Shaping a minibinder for a bacterial monooxygenase

A lone aspartate stands out on a helical surface rich in alanines. That surface is the binding site on the target, an antibiotic biosynthesis monooxygenase from Novosphingobium colocasiae, whose sequence here may represent just one domain.

Target sequence: MIVVAGQFRFPAENLELARAAMAAVIAGSRAEEGCLRYAFSQDVQDPCVFHVSEVWTDRPAFDAHMTQPHFADWRASAGSLGLHDRDATIYEAEAVQTL

Starting binder, a 90-residue minibinder: MSRPRREALETAKEAIRELSRYVRRNGSPKTLDAIEPIFRSHLRNLGISEDDVEELWEEFKGALGEPPDEQDRLVEELLRRIERIARSLR

Predicted structure:
Amino acid sequence: MIVVAGQFRFPAENLELARAAMAAVIAGSRAEEGCLRYAFSQDVQDPCVFHVSEVWTDRPAFDAHMTQPHFADWRASAGSLGLHDRDATIYEAEAVQTL
Amino acid sequence: MSRPRREALETAKEAIRELSRYVRRNGSPKTLDAIEPIFRSHLRNLGISEDDVEELWEEFKGALGEPPDEQDRLVEELLRRIERIARSLR
């Protein structure tokens, strides 16, 4: 499996539009074959920080995600809205246990 | 309609309502430039053709040019049209 974990920030003045843009890429990504998890979560202590959680069945599924129109739309919108301090890591991993 | 597309439709409808309210509060020409890609992205998620996306975007802009008490009605009419198009797709 491919796991993505990390975070990014938006300027406070753009949070409303950023939320609408995030909703679009989340909805598009969750419909992809091989997407097991796709979520952006707002930090409880800093509303400008969003945590990234993605799980993909394999590397080809993740690579296909990177070519999707909804991902390209997201990159463009996120850039225009001032996404910064992006820090995300891609892991190759297997589930140890499902609870 | 599949569960992922049903969920994307409800997400798009809520986002478009939020965008209309945002424009009403922040009405400047640059506001439309900021929301356009977000609006289009939600519609592409539904599988709506680029030609229909263009027409729906023009209709949305037209609605936002009306008096505030008409905007909500026109936006809901647009959302019903979006839903009809999305339901007609495979």

Every structure and binding outcome below comes from computer prediction, and none is measured. Each round applies several swaps to the current lead, the best design so far, and is judged against it. Swaps are always in the binder, whose first two helices face the site, and target residues are identified as such.

1. What do R25I, S41D and N45Q do together? R25 forms a salt bridge with target E16, S41 hydrogen-bonds to target D73, and N45 to the backbone of target A24. The modelled interface deteriorates sharply, and the starting design remains the lead. No reliable bound arrangement emerges, so new contacts cannot be read. An aspartate beside target D73 could be repelled, but any of the swaps may contribute.

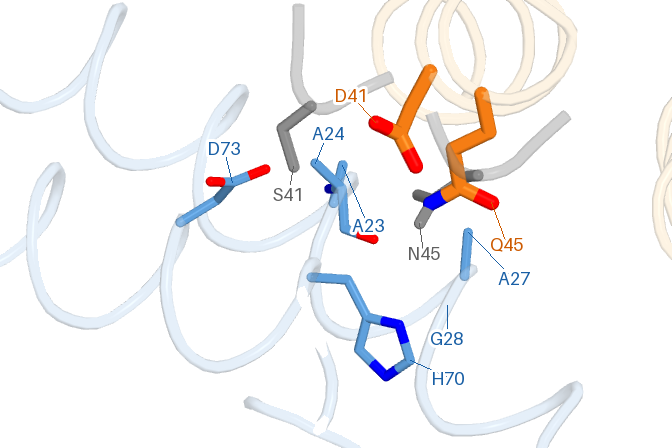
Swaps N45Q and S41D near target A24 and D73, with old side chains gray, new ones orange and target residues blue. These views use one predicted model apiece and draw its polar contacts as dashes; only those that persist from model to model count as bonds in the text.

2. How does the binder fare with Y22V, G27S, A34I and P37I? Y22 lies against target E16 and L17, loop residue G27 has no lasting contact, A34 grazes target L17, and P37 grazes target S77. The predicted effect is positive, and all four swaps enter the current lead. V22 keeps the tyrosine's partners and S27 stays clear, while I34 reaches target S80 and L81 and I37 meets target D73. Binder A15 and E18 also settle against target A20 and E16, respectively. Broader packing along helix 2 is a plausible cause, though no swap is tested alone.

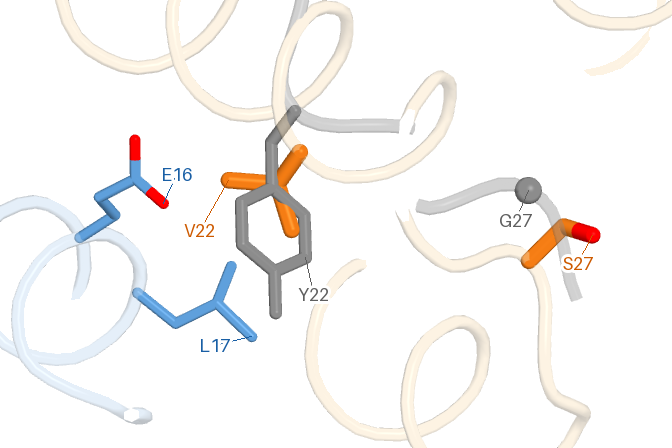
Swaps Y22V and G27S, with target E16 and L17.

3. What follows from E7P, T11I and V22T? E7 makes no regular contact, T11 rests on target A23, and V22 on target E16 and L17. This set is predicted to diminish binding and is dropped. P7 stays off the target, I11 adds target A27, and T22 retains only target L17. Proline may disturb helix 1, a cost that contacts would not reveal.

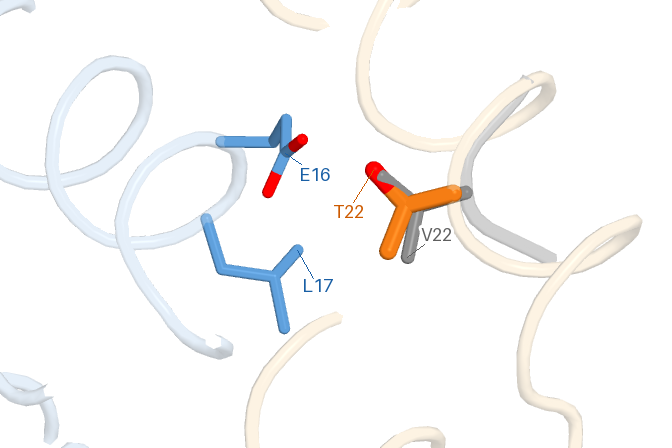
Swap V22T beside target E16 and L17.

4. Where do T11W, E18R and N45Y take the design? T11 touches target A23, E18 sits against the like-charged target E16, and N45 bonds to the backbone of target A24. The modelled interface deteriorates, so the lead stands. W11 shifts to target A27 and R30, while R18 pairs with target E16 but approaches the positive target R19. Y45 lies over target A24, A27 and G28 without the hydrogen bond. The new packing may not repay that loss.

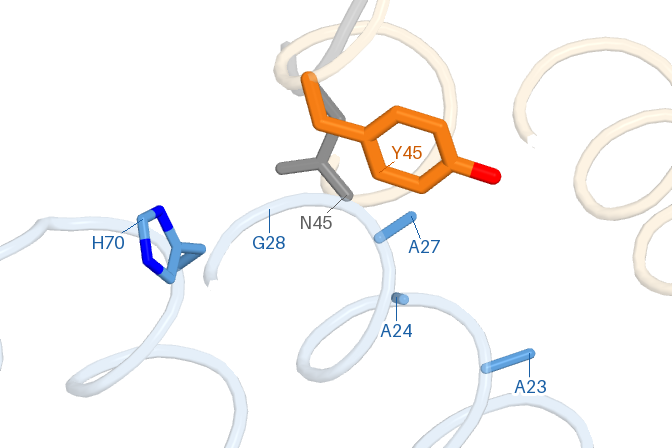
Swap N45Y with target A24, A27 and G28.

5. What happens with T11L, R25N, I34V and N45R? The original residues meet target A23, E16, the S80 and L81 pair, and the A24 backbone, respectively. The predicted effect is strongly negative, and nothing is kept. L11 and R45 both land on target A27, N25 only skims target E16, and V34 holds just target L81. Other contacts rearrange too, with binder A15 leaving target A20. Losing both the salt bridge and the backbone bond may unsettle the fit.

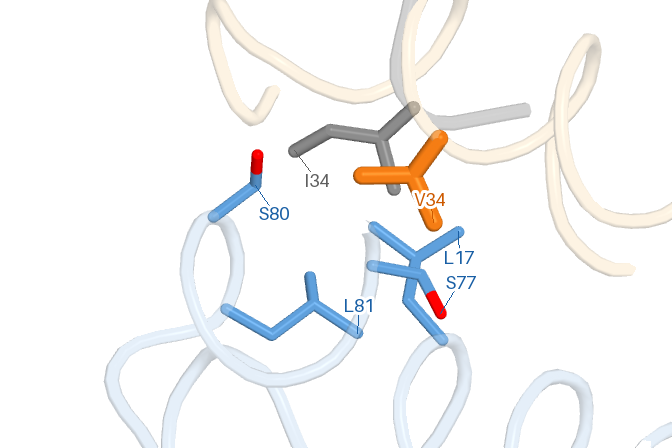
Swap I34V near target S80 and L81.

6. What is the effect of E7D, E18R, R25H and N45Q? E7 is free of the target, E18 and R25 both meet target E16, and N45 bonds to the backbone of target A24. The combination is predicted to diminish binding greatly and is discarded. D7 and H25 make no stable contact, and R18 again sits between opposite charges. Q45 bonds to the backbone of target A24 and G28 and touches target H70, but binder R44 loses its salt bridge to target D73. Perhaps the longer amide keeps its bond only by displacing helix 2.

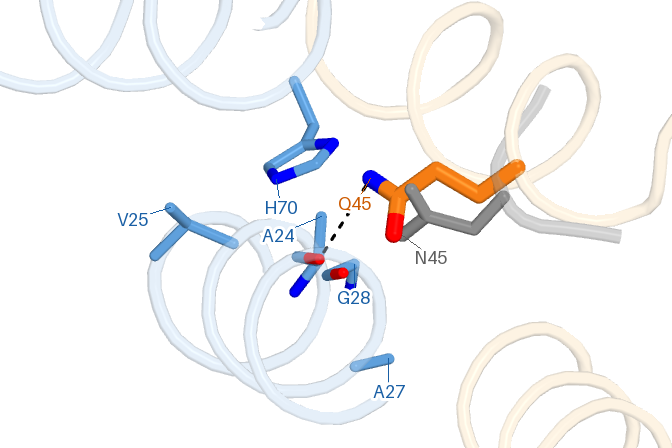
Swap N45Q with target A24, G28 and H70.

7. How do L19Y, R25K and N45A play out? L19 brushes target L17 and A20, R25 pairs with target E16, and N45 bonds to the target A24 backbone. The modelled interface deteriorates badly, leaving the lead in place. Y19 sits more fully on the leucine's partners, but K25 disengages and A45 merely rests on target A27. Binder A15 and V22 also lose contacts. Alanine's side chain cannot hydrogen-bond, which may be part of the cost.

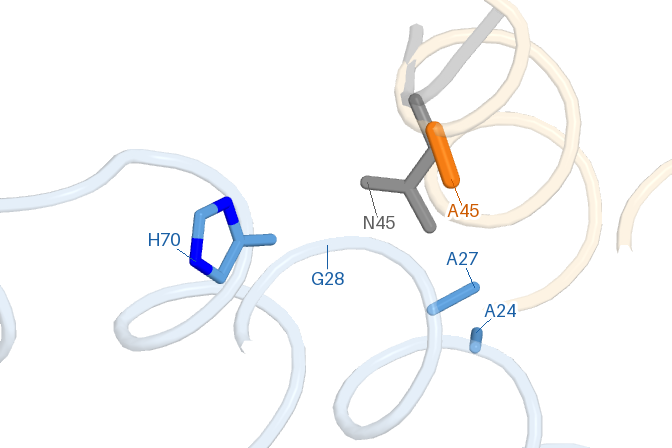
Swap N45A near target A24 and A27.

8. What comes of E18A, T31I and V53I? E18 lies against target E16, T31 grazes target L17, and V53, in helix 3, has no target partner. The predicted effect is neutral, and the lead is retained. A18 hardly reaches target E16, which gains a salt bridge from binder R21. I31 leans on target L17, and I53 stays clear. The like-charge pairing that is removed seems to have cost little.

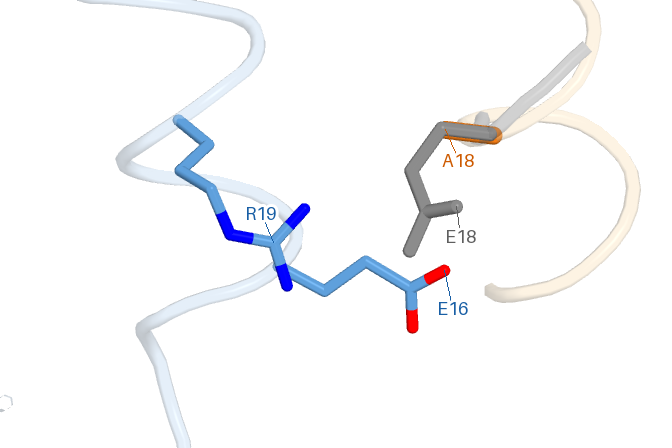
Swap E18A with target E16 and R19.

9. How does the design respond to P4L, L19M and E54N? In the current lead, P4 and E54 have no consistent contact, and L19 brushes target L17 and A20. These swaps are predicted to boost binding, and all are carried into a new lead. L4 lies against target R30, M19 settles on target A20, and binder E18 gains a salt bridge to target R19. N54 remains off the target. Helix 1 probably sits better, with leucine against the arginine's hydrocarbon stem, but the credit cannot be divided.

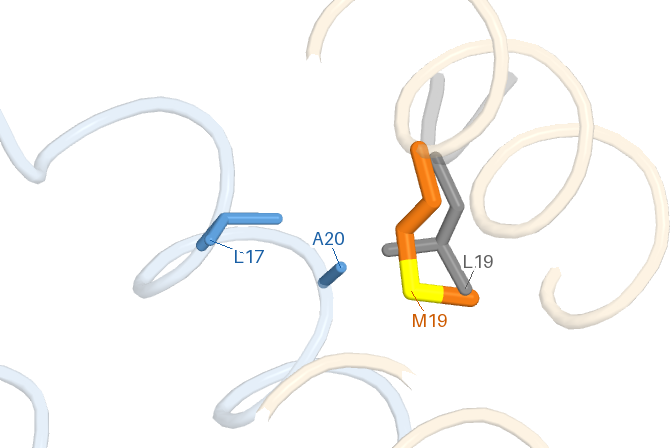
Swap L19M beside target L17 and A20.

10. What do E18A, H42L and E58R bring? E18 touches target E16 and pairs with target R19. H42 bonds to the backbone of target A20 and covers target A23 and A24, while E58 has no target partner. The modelled interface holds level, and the swaps are not adopted. A18 and R58 make no lasting contact, and L42 keeps only target A24. Neither the salt bridge nor the histidine's hydrogen bond appears essential.

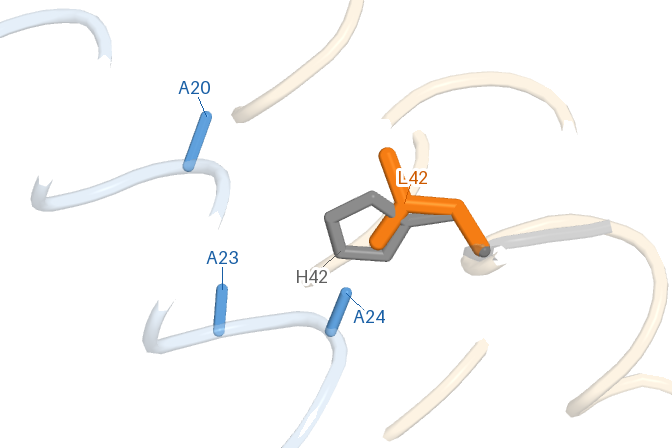
Swap H42L with target A20, A23 and A24.

11. What if H42L comes with R44K and N45H? H42 and N45 bond to the backbone of target A20 and A24, respectively, and R44 pairs with target D73. The predicted effect is heavily negative, so the lead stays. L42 covers target A23 and A24, K44 preserves the salt bridge, and H45 moves to target G28 and H70. Binder S41 loses its bond to target D73, and binder E18 its bridge to target R19. Since round 10 tolerates H42L, suspicion falls on N45H, or on losing both backbone bonds together.

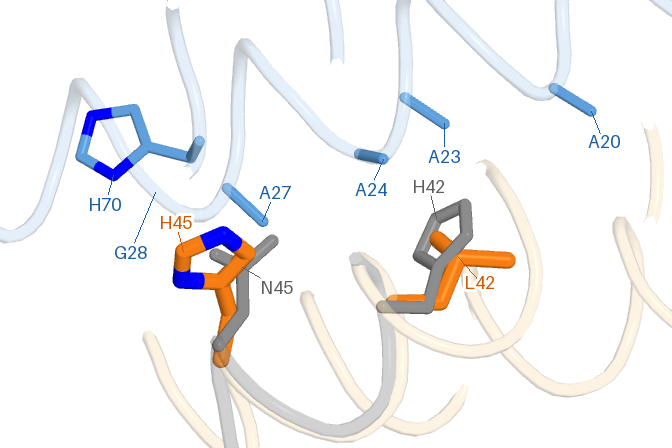
Swaps H42L and N45H along target A20, A23, A24, G28 and H70.

12. How do A15E, E18T, V22A and K30S compare with the lead? A15 touches target A20, E18 meets target E16 and R19, V22 rests on target E16 and L17, and K30 skims target S80. Predicted binding is essentially unchanged, and the lead carries on. E15 spans target A20 and A23, T18 keeps target E16, A22 keeps target L17, and S30 loses touch. Binder T11 leaves target A23, where E15 may compensate.

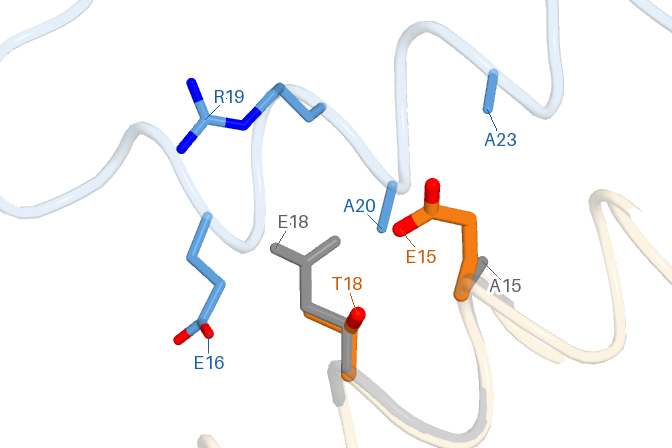
Swaps E18T and A15E near target E16, R19, A20 and A23.

13. What results from A15M, E18P and R25Q? A15 sits on target A20, E18 meets target E16 and R19, and R25 pairs with target E16. The modelled interface neither improves nor deteriorates, so nothing is taken forward. M15 covers target A20 and A23 as binder M19 lifts away. P18 grazes target E16 and Q25 disengages. Binder R21 now bridges to target E16, possibly standing in for R25.

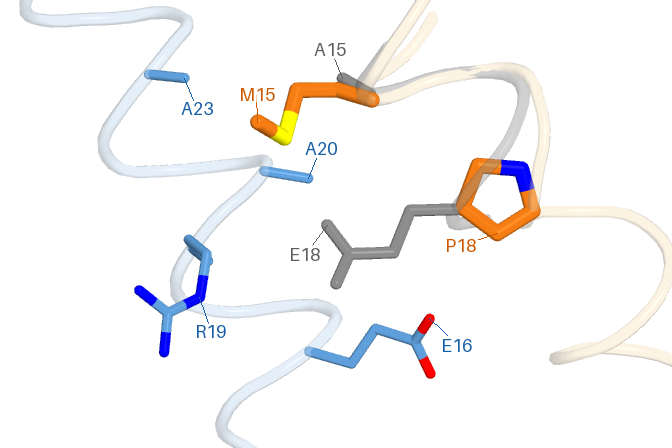
Swaps A15M and E18P with target E16, A20 and A23.

14. Where do T11M, I38V and S41Y leave the binder? T11 touches target A23, I38 covers target A20 and A21, and S41 hydrogen-bonds to target D73. Together they are predicted to diminish binding and are set aside. M11 moves to target I26 and A27, and V38 keeps both alanines. Y41 reaches target A24, V25, H70, D73 and W74, bonding to H70 instead of D73, while binder I37 loses target D73. The ring may be too bulky for the original fit, despite its many neighbors.

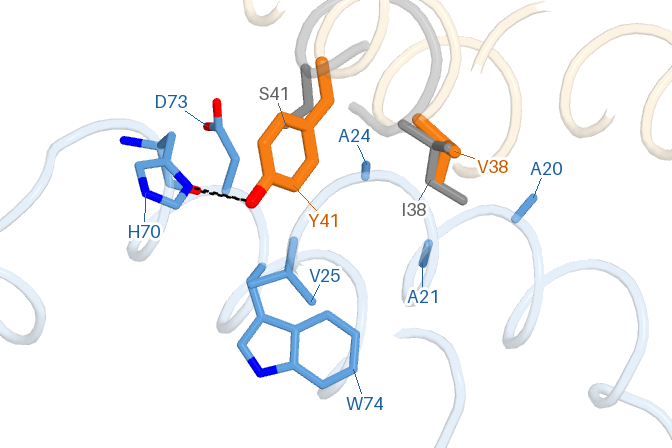
Swaps S41Y and I38V among target A20, A21, H70, D73 and W74.

15. What do A8G, R25E and I34V change? A8 grazes target A27, R25 pairs with target E16, and I34 lies on target S80 and L81. The predicted effect is negligible, and the lead is unchanged. G8 and E25 have no stable contact, while V34 keeps the isoleucine's partners and adds target S77. With even a charge reversal tolerated, R25 is unlikely to explain the earlier setbacks.

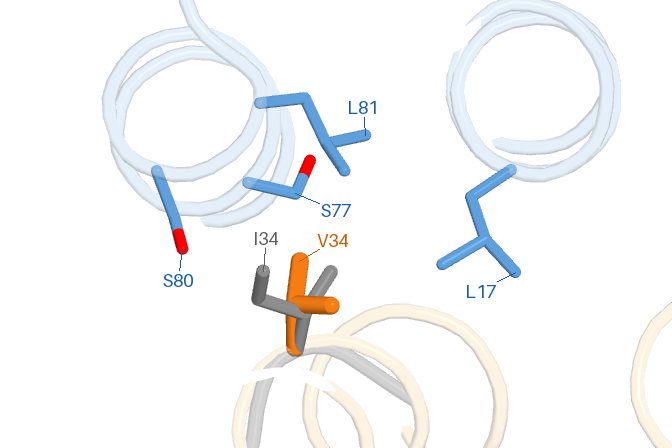
Swap I34V with target S77, S80 and L81.

16. How about M19Q, V22A, I34L and I37A? M19 rests on target A20, V22 on target E16 and L17, I34 on target S80 and L81, and I37 on target D73. The modelled interface deteriorates steeply, and the set is dropped. L34 keeps its partners, but Q19 only brushes target L17 and A20, and A37 only target S77. A22 and binder E18 both part from target E16. Because round 12 tolerates V22A, thinner packing at 19 and 37 is a likelier cause.

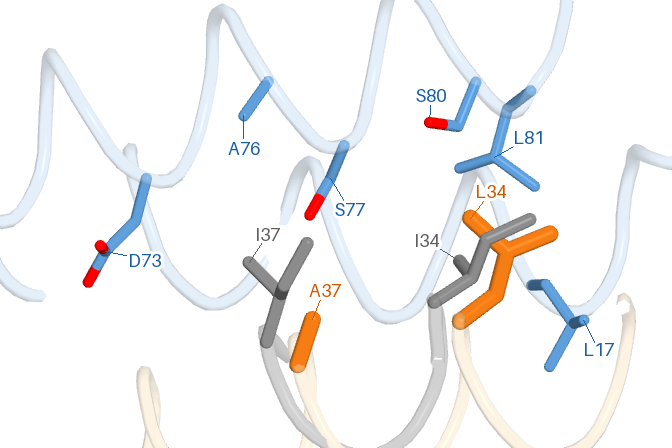
Swaps I34L and I37A near target D73, S77, S80 and L81.

17. What is the outcome of E18R, K30H and I38F? E18 meets target E16 and R19, K30 skims target S80, and I38 covers target A20 and A21. A large drop in binding is predicted, and the lead stands. R18 bridges to target E16, H30 still skims target S80, and F38 adds target L17, while binder M19 loses target A20. The ring may crowd the alanines, although E18R, seen only in losing rounds, could share the blame.

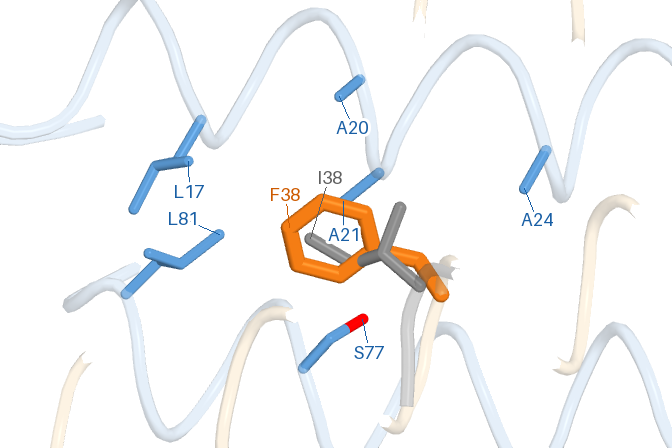
Swap I38F with target L17, A20 and A21.

18. What do R25K, I34V and N45F amount to? R25 pairs with target E16, I34 lies on target S80 and L81, and N45 bonds to the target A24 backbone. The predicted effect is negative, and none is kept. K25 preserves the salt bridge, V34 adds target S77, and F45 lies across target A27, G28 and A31 with no hydrogen bond. Binder T11 also leaves target A23. Round 15 tolerates I34V and a harsher swap at 25, making N45F the main suspect.

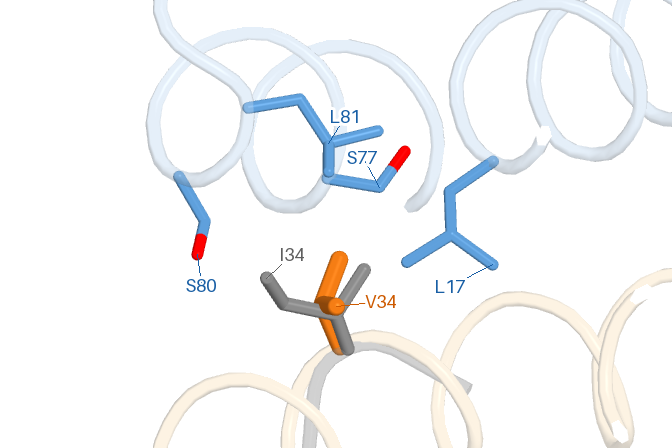
Swap I34V beside target S77, S80 and L81.

The best design overall is the one from round 9, carrying P4L, L19M, Y22V, G27S, A34I, P37I and E54N. Its modelled interface improves on the start and is predicted with confidence.

Its sequence: MSRLRREALETAKEAIREMSRVVRRNSSPKTLDIIEIIFRSHLRNLGISEDDVNELWEEFKGALGEPPDEQDRLVEELLRRIERIARSLR

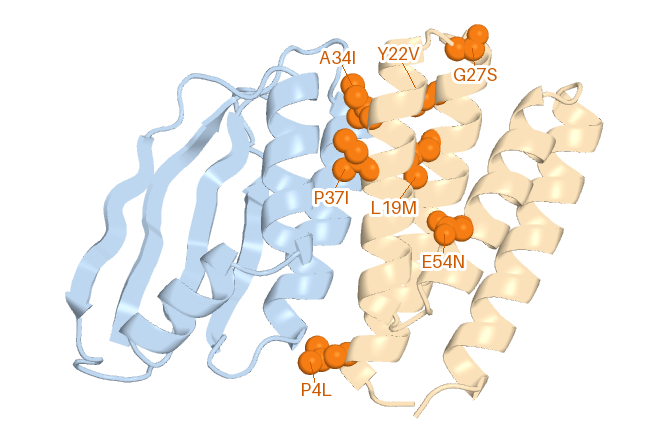
The whole final complex, with the target pale blue, the binder pale orange and side chains that differ from the start as orange spheres.

The predictions favor medium-sized nonpolar side chains along this alanine-rich site. On binder helix 2, that means I34 (or valine) against target S80 and L81, I35 on target L17, I37 beside target D73, and I38 over target A20 and A21. On helix 1, L4 against target R30 and M19 on target A20 arrive with a predicted gain, though neither is isolated.

They also favor keeping binder N45, whose short amide bonds to the backbone of target A24. Every round that replaces it does worse, albeit always with other swaps. Binder S41 and R44 give target D73 a small hydrogen-bond donor and a positive partner, and both seem worth preserving. Binder positions 15, 25 and 42 look more forgiving, as does 18 with alanine, threonine or proline.

On this combined evidence, the predictions argue against replacing binder T11 or N45, aromatic bulk at 38 or 41, an acid at 41, arginine at 18, and stripping back the packing at 19 and 37 together.